Researcher: The target is a bacterial PASTA domain-containing protein, possibly just one domain of it: MAVQGTPTVSGGQTTGTLSCAGPASSALADLTAMLNEAGYETKWELTGTDDLNRTATLVGSTASSELRATIDDADGMCQQVRFTYTD

The starting binder is a nanobody: QVQLQESGGGLVQAGGSLRLSCAVSGSTSNIDILGWYRQAPGKQREFVASIFSGGYAIYRDSVKGRFTISRDNAKNTVYLQMNSLKPEDTAVYYCNAFDSRGYYSRGARDYWGQGTQVTVSS

A model of the two together, with the target as the first chain:
């Protein structure tokens, strides 16, 4: 999982994408593990009205920073991870 | 080490239902994702559904609305409720457990059951 292109920085916020491969669930679990190893507390934010429209955002935070990540998948296979980092 | 044992497969008519179960045992404290894959003869194993310990689930598009994955964390068991079955759902279904801590450790990242056959006749 690696940063794709150049992240955009504006107003104290960094946005970018990460490359990924394989099952989206595995990519999310790996990202969670990476954030925990780096000292973030992690949680899921779920939005949507039913299972078919529900989306999940992985939220990692420290006392001073927050990272939000969502996975774009096709048939459950990771296509990319979009993230927003704020400190 | 993690062991996975599937059950609930069988022969069913198109439009019917089956419920698969997978019991997970062993060193399960680091297993945060349980899931189901399937493999039809002559095809690659494909993702069907997965569920996180917190209940968030991801599905293959072709099974959304027909299949429901669930887990009972107290029993370390994952289920796949398969409704409105079609002949193209015919495959061996494999239970999977993913250990994300294998990213930083020497342990295995995936654990697999031996599979259970699901056959959907027209």
């Amino acid at each position: 999982m690696a940063v794709q292109g150049t992240p955009t920085v504006s107003g104290g916020q960094t946005t970018g994408t990460l490359s990924c491969a394989g099952p989206a669930s595995s990519a999310l679990a790996d990202l969670t593990a990476m954030l925990n190893e780096a000292g973030y507390e992690t949680k899921w934010e779920l939005t949507g009205t039913d299972d078919l429209n529900r989306t999940a955002t992985l939220v990692g935070s420290t006392a001073s920073s927050e990272l939000r990540a969502t996975i774009d998948d096709a048939d459950g296979m990771c296509q990319q991870v979009r993230f927003t980092y704020t400190d | 080490q993690v062991q996975l044992q599937e059950s609930g497969g069988g022969l069913v008519q198109a439009g019917g239902s089956l419920r698969l179960s997978c019991a997970v045992s062993g060193s399960t404290s680091n297993i945060d994702i349980l899931g189901w894959y399937r493999q039809a003869p002559g095809k690659q194993r494909e993702f069907v559904a997965s569920i996180f310990s917190g209940g968030y689930a991801i599905y293959r598009d072709s099974v959304k609305g027909r299949f429901t994955i669930s887990r009972d964390n107290a029993k370390n068991t994952v289920y796949l409720q398969m409704n409105s079955l079609k002949p193209e759902d015919t495959a061996v279904y494999y239970c999977n457990a993913f250990d994300s801590r294998g990213y930083y450790s020497r342990g295995a990242r995936d654990y697999w059951g031996q599979g259970t056959q699901v056959t959907v006749s027209s």

How does it sit?

Modeller: All structures and binding outcomes here are predicted from modelled complexes, not measured. Numbering is sequential along each chain, not an antibody scheme. CDR1 and CDR3 lie along a target helix running from about A24 to A38, where binder R109 forms a salt bridge with D30. In CDR2, S50 hydrogen-bonds to target S25, while F52 and Y56 reach target strand residues W44 and L46, respectively. The framework meets target loops around L52 and D75.

Researcher: The first trial changes D to N at position 32 and Y to L at 59. What happens?

Modeller: Computed binding goes down sharply, with no reliable pose. D32 in CDR1 only grazes target A29, and Y59 in CDR2 grazes target D75 and G76, so these contacts don't explain the drop.

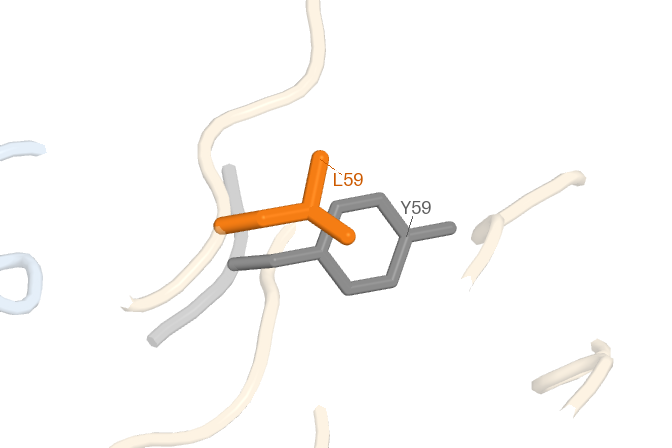
Y to L at position 59, with no target residue near enough to draw; close-ups show old side chains gray, new ones orange and target residues blue. Dashes in these pictures mark polar contacts in a single prediction; some don't hold up in repeat predictions, and the text doesn't count them.

Researcher: What about I to K at 33, Y to N at 59, S to T at 100 and Y to I at 104?

Modeller: That comes out far behind in the prediction, without a settled placement. I33 rests on target S25 and A29, where lysine may bury an unpaired charge. Y104 covers target A33, M34 and E37, which isoleucine may not span.

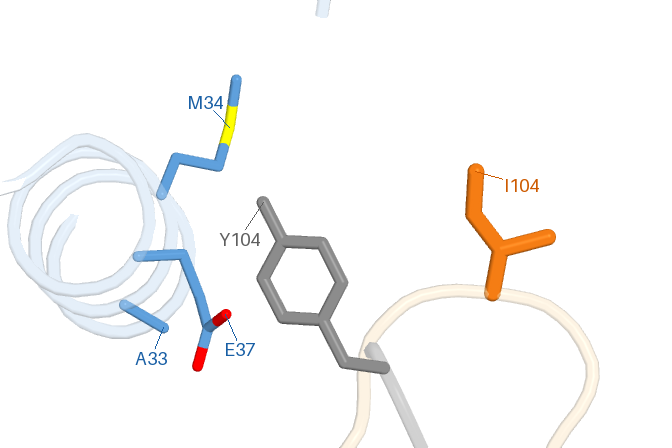
Y to I at 104, overlaid on the earlier pose, with target A33, M34 and E37.

Researcher: And F to H at 52, Y to K at 59 and S to K at 100?

Modeller: It is expected to be a much weaker binder, and its pose is uncertain. F52 nestles against target S25, L28 and W44, a largely greasy patch that may suit polar histidine poorly. Lysine could also be crowded where S100 meets target A29.

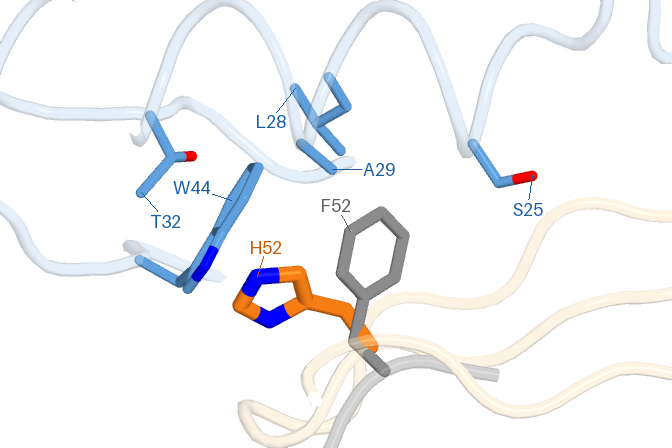
F to H at 52, with target S25, L28 and W44.

Researcher: Next come D to G at 32, I to F at 33, Y to K at 56 and Y to F at 104.

Modeller: Computed binding falls steeply, leaving no dependable pose. Lysine may be a poor substitute for Y56's ring against the nonpolar target residues L46 and A56, though any of these changes could contribute.

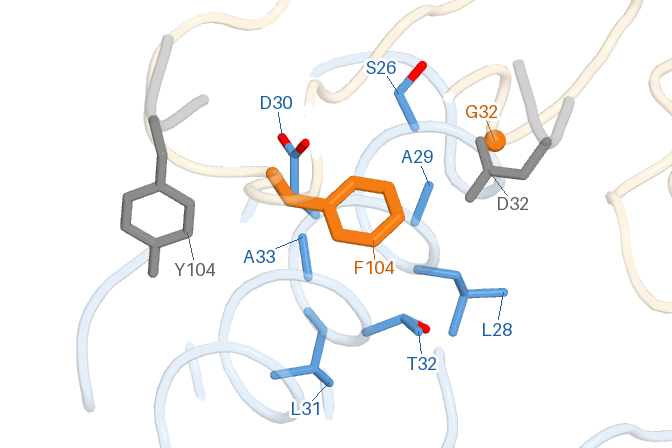
Y to F at 104 and D to G at 32, overlaid on the earlier pose, with target A29, D30 and A33.

Researcher: How about I to F at 33 with S to Y at 100?

Modeller: The pair lands far behind in the prediction and finds no clear placement. Both original residues touch target A29, so two added rings might crowd that spot.

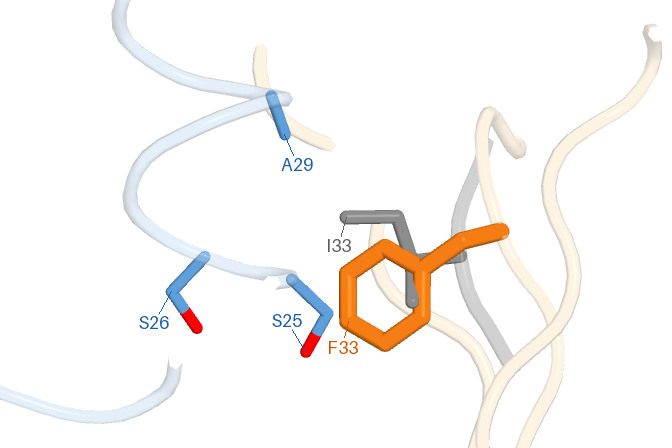
I to F at 33, with target S25, S26 and A29.

Researcher: Then F to S at 52, F to D at 98 and R to E at 109?

Modeller: A far weaker binder is expected, with an unresolved pose. Serine removes the ring beside target W44, and F98's packing on target S26 and A29 is given up. The new acids would probably repel target D30, formerly R109's partner.

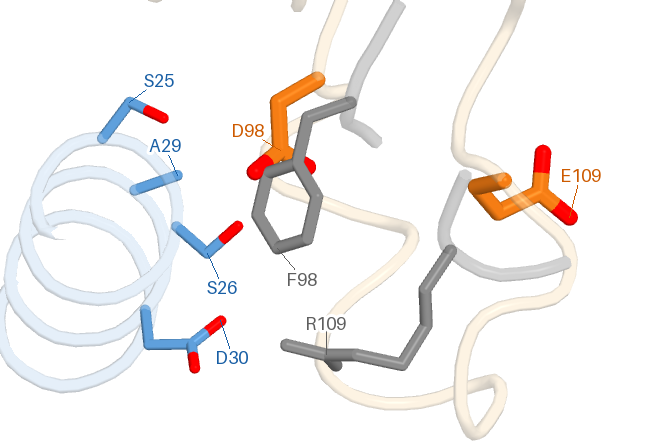
F to D at 98 and R to E at 109, with target S26, A29 and D30.

Researcher: Suppose D to N at 32, F to S at 52, F to H at 98 and R to E at 109.

Modeller: Computed binding again drops a long way, with no trustworthy pose. Position 98 is no longer acidic, but the missing ring at 52 and the reversed charge facing target D30 remain plausible causes.

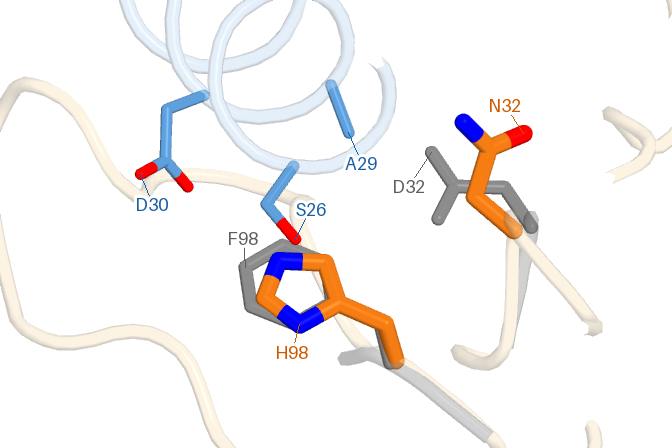
F to H at 98 and D to N at 32, overlaid on the earlier pose, with target S26, A29 and D30.

Researcher: What of I to Y at 33, I to Y at 58 and Y to R at 104?

Modeller: This comes out far ahead in the prediction and becomes the working design. Y33 keeps the packing on target S25 and A29 and adds a hydrogen bond to S26. Y58, in CDR2, retains target A24 and S25 and reaches D73. R104 trades ring packing for a salt bridge with target E37. Each could help, but none is tested alone.

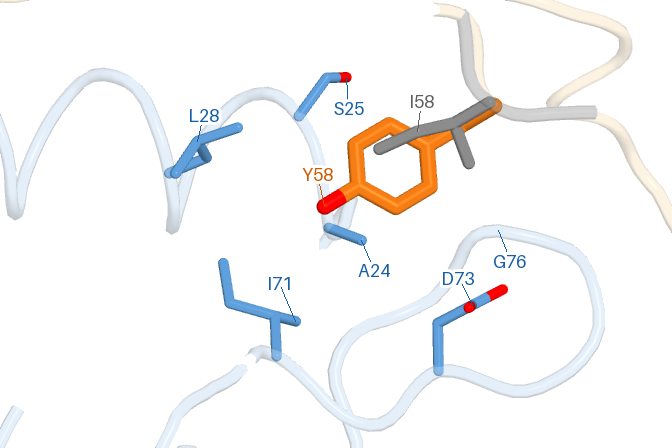
I to Y at 58, with target A24, S25 and D73.

Researcher: From there, F to Y at 52, Y to I at 58 and F to H at 98?

Modeller: Computed binding goes down heavily. Y52 gains a hydrogen bond to the backbone of target S25, but I58 keeps only target A24, and H98 merely brushes target A29. Binder R109's salt bridge and S100's packing on A29 also go, suggesting a looser hold on the helix.

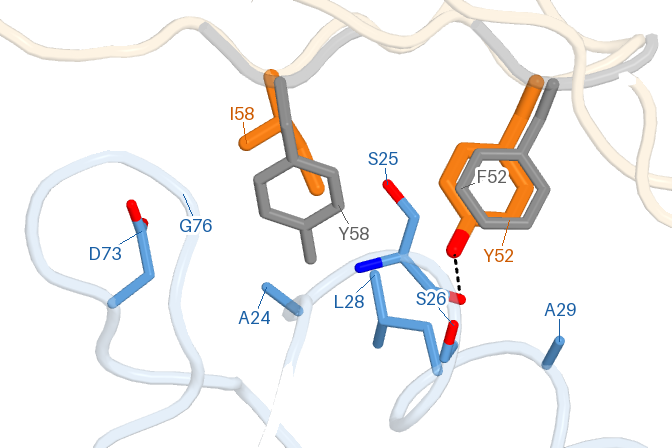
F to Y at 52 and Y to I at 58, with target A24, S25, L28 and D73.

Researcher: And G to R at 55 with S to N at 100?

Modeller: They finish far behind the working design in the prediction, lacking a convincing pose. G55 in CDR2 hardly reaches target R54, and S100 lies against target A29 and D30. Those contacts leave the cause unclear.

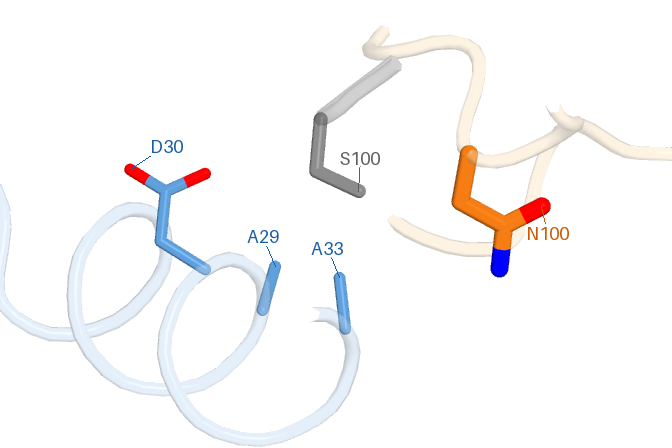
S to N at 100, overlaid on the earlier pose, with target A29, D30 and A33.

Researcher: Now Y to L at 33, F to Y at 52, F to H at 98 and S to N at 100.

Modeller: This is expected to be a stronger binder, and becomes the working design. H98 and N100 both hydrogen-bond to target D30, and N100 also bonds to the backbone of A29. Y52 adds a bond to the target's S25 backbone. L33 packs on target S25 and S26 without tyrosine's hydrogen bond, and R104 loses its salt bridge. Polar partners for D30 may outweigh those losses. Since Y52, H98 and N100 each appeared in losing variants, their value seems to depend on their neighbours.

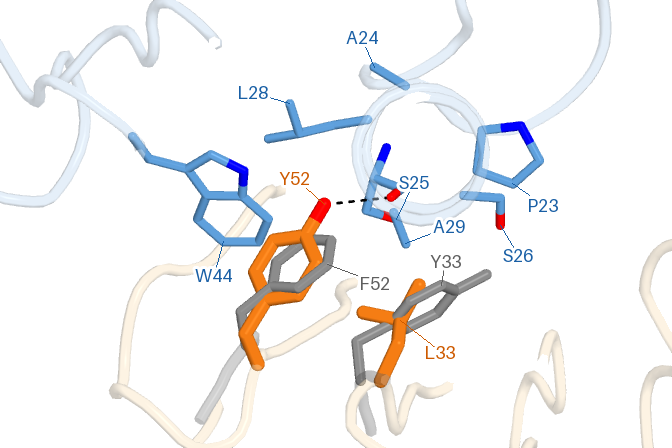
F to Y at 52 and Y to L at 33, with target S25, S26, L28 and W44.

Researcher: What about D to L at 32, S to M at 50, Y to L at 52 and Y to G at 59?

Modeller: Computed binding plunges, and no pose is well supported. Methionine and leucine cannot reproduce the hydroxyl bonds that S50 and Y52 make to target S25, and glycine removes Y59's packing on target L52.

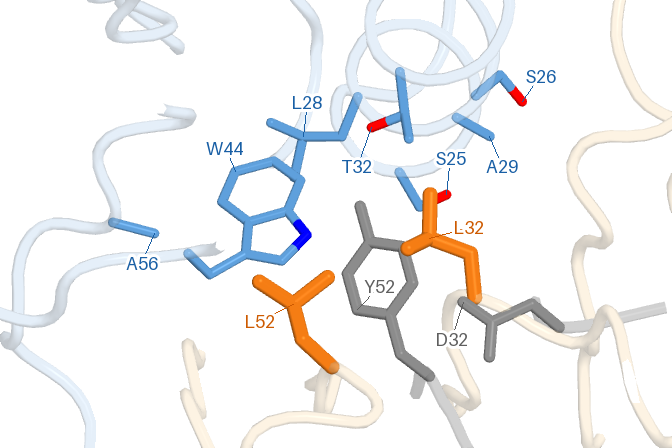
Y to L at 52 and D to L at 32, with target S25, L28 and W44.

Researcher: Then Y to I at 58 with G to S at 102?

Modeller: That comes out behind in the prediction. Y58 covers target A24, S25 and L28, whereas I58 keeps only S25. S102 loses glycine's backbone hydrogen bond to target E37, perhaps because CDR3 needs glycine's flexibility there.

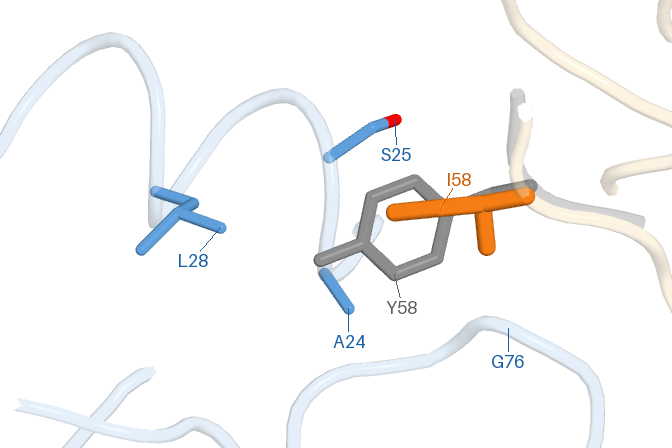
Y to I at 58, with target A24, S25 and L28.

Researcher: How do S to D at 50, Y to R at 58, Y to F at 59 and R to L at 104 fare?

Modeller: They are expected to make a much weaker binder, with no firm placement. Charges at 50 and 58 may be costly to bury near target S25 and L28. Leucine may also disturb R104's fit against target M34, E37 and A38.

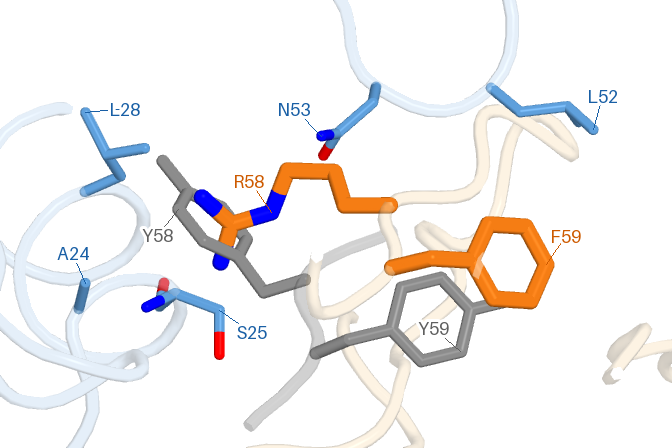
Y to R at 58 and Y to F at 59, with target A24, S25, L28 and L52.

Researcher: And G to R at 55 with Y to I at 58?

Modeller: Computed binding goes up, and both changes enter the working design. R55 packs on target W44, where glycine had no lasting contact; arginine often lies well against an aromatic ring. I58 shifts toward target D73 and G76. Binder S53 also reaches W44 and Y56 gains target S25 and L28, while Y52 lets go of S25. CDR2 seems to resettle, which may explain why changes seen in losing variants work together here.

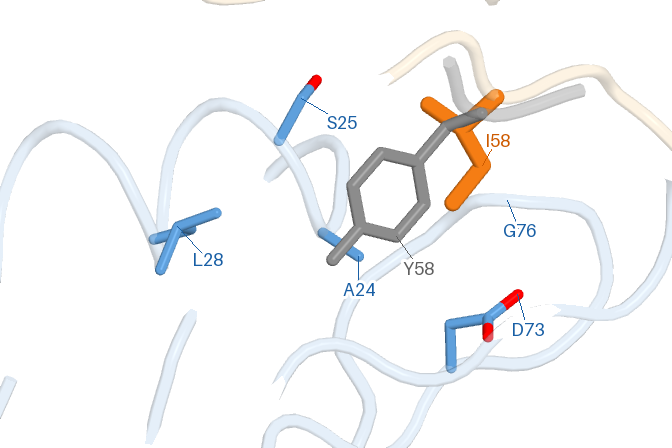
Y to I at 58, with target A24, S25, D73 and G76.

Researcher: What about L to I at 33, R to G at 55, N to L at 100 and R to Y at 104?

Modeller: The prediction puts that far behind, without a credible pose. Glycine gives up the packing on target W44, and leucine cannot make N100's hydrogen bonds to target A29 and D30. Either loss could matter, as could the other changes.

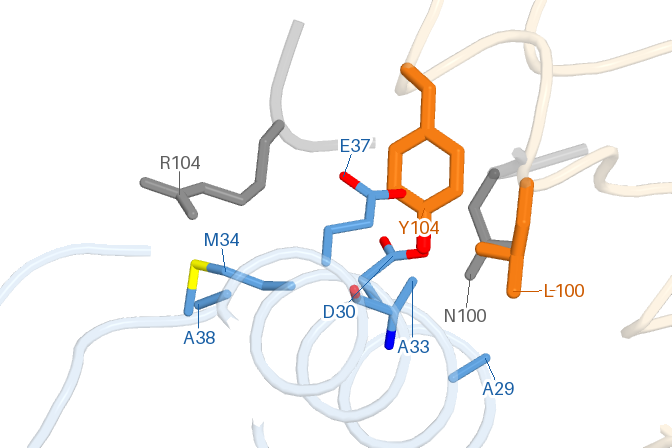
R to Y at 104 and N to L at 100, overlaid on the earlier pose, with target A29, D30, M34 and E37.

Researcher: And Y to N at 56, N to L at 100, Y to R at 103 and A to M at 108?

Modeller: Computed binding is far lower and the placement unreliable. Asparagine probably cannot fill Y56's broad site, including target L28, W44 and L46. N100's polar group goes, as does Y103's ring over target A33 and M34. A108 scarcely meets target D30.

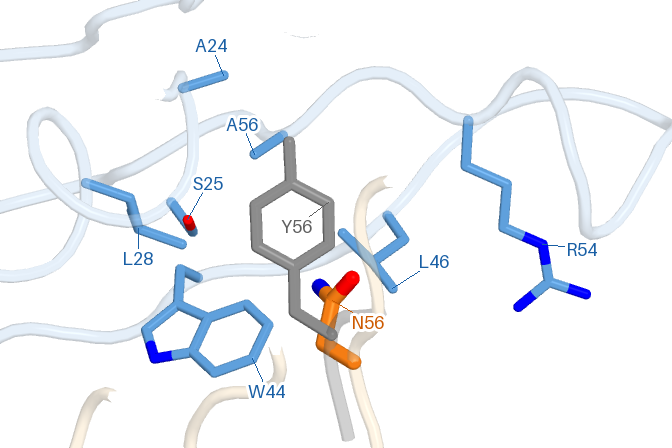
Y to N at 56, overlaid on the earlier pose, with target L28, W44, L46 and A56.

Researcher: Which design is best overall?

Modeller: The one carrying L33, Y52, R55, H98, N100 and R104, with position 58 back at isoleucine. It has a confidently modelled interface and is expected to be a far stronger binder than the start: QVQLQESGGGLVQAGGSLRLSCAVSGSTSNIDLLGWYRQAPGKQREFVASIYSGRYAIYRDSVKGRFTISRDNAKNTVYLQMNSLKPEDTAVYYCNAHDNRGYRSRGARDYWGQGTQVTVSS

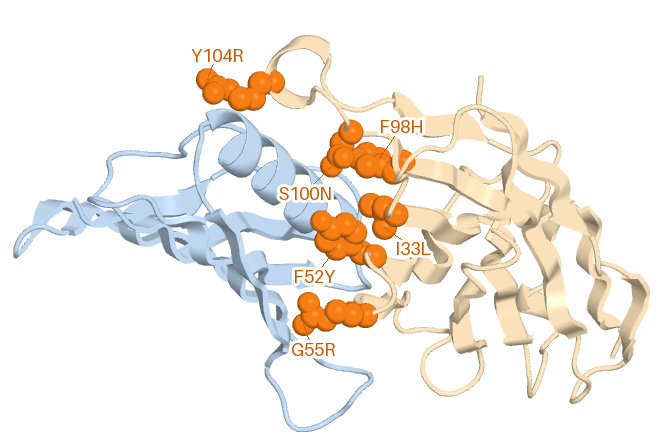
The final complex, target pale blue and binder pale orange, with side chains that differ from the start as orange spheres.

Researcher: So what does this target want?

Modeller: The predictions favor aromatic rings at binder positions 52 and 56 over the target's L28, W44 and L46 patch, with R55 against W44. They favor small, polar S50 and nonpolar L33 beside target S25, and hydrogen-bonding H98 and N100 facing target D30. Further along the helix, G102, Y103 and R104 bond through their backbones to target E37, with the latter two covering M34. Framework F47, R60 and K64 hold the target's loops, R60 through a salt bridge to D75.

They disfavor losing the rings at 52 and 56, placing acids near target D30, and putting charges at 33, 50 or 58. Every variant that replaces Y59 also falls far behind. Because changes always come in groups, these preferences are inferences, and the predictions favor choosing neighbouring side chains together.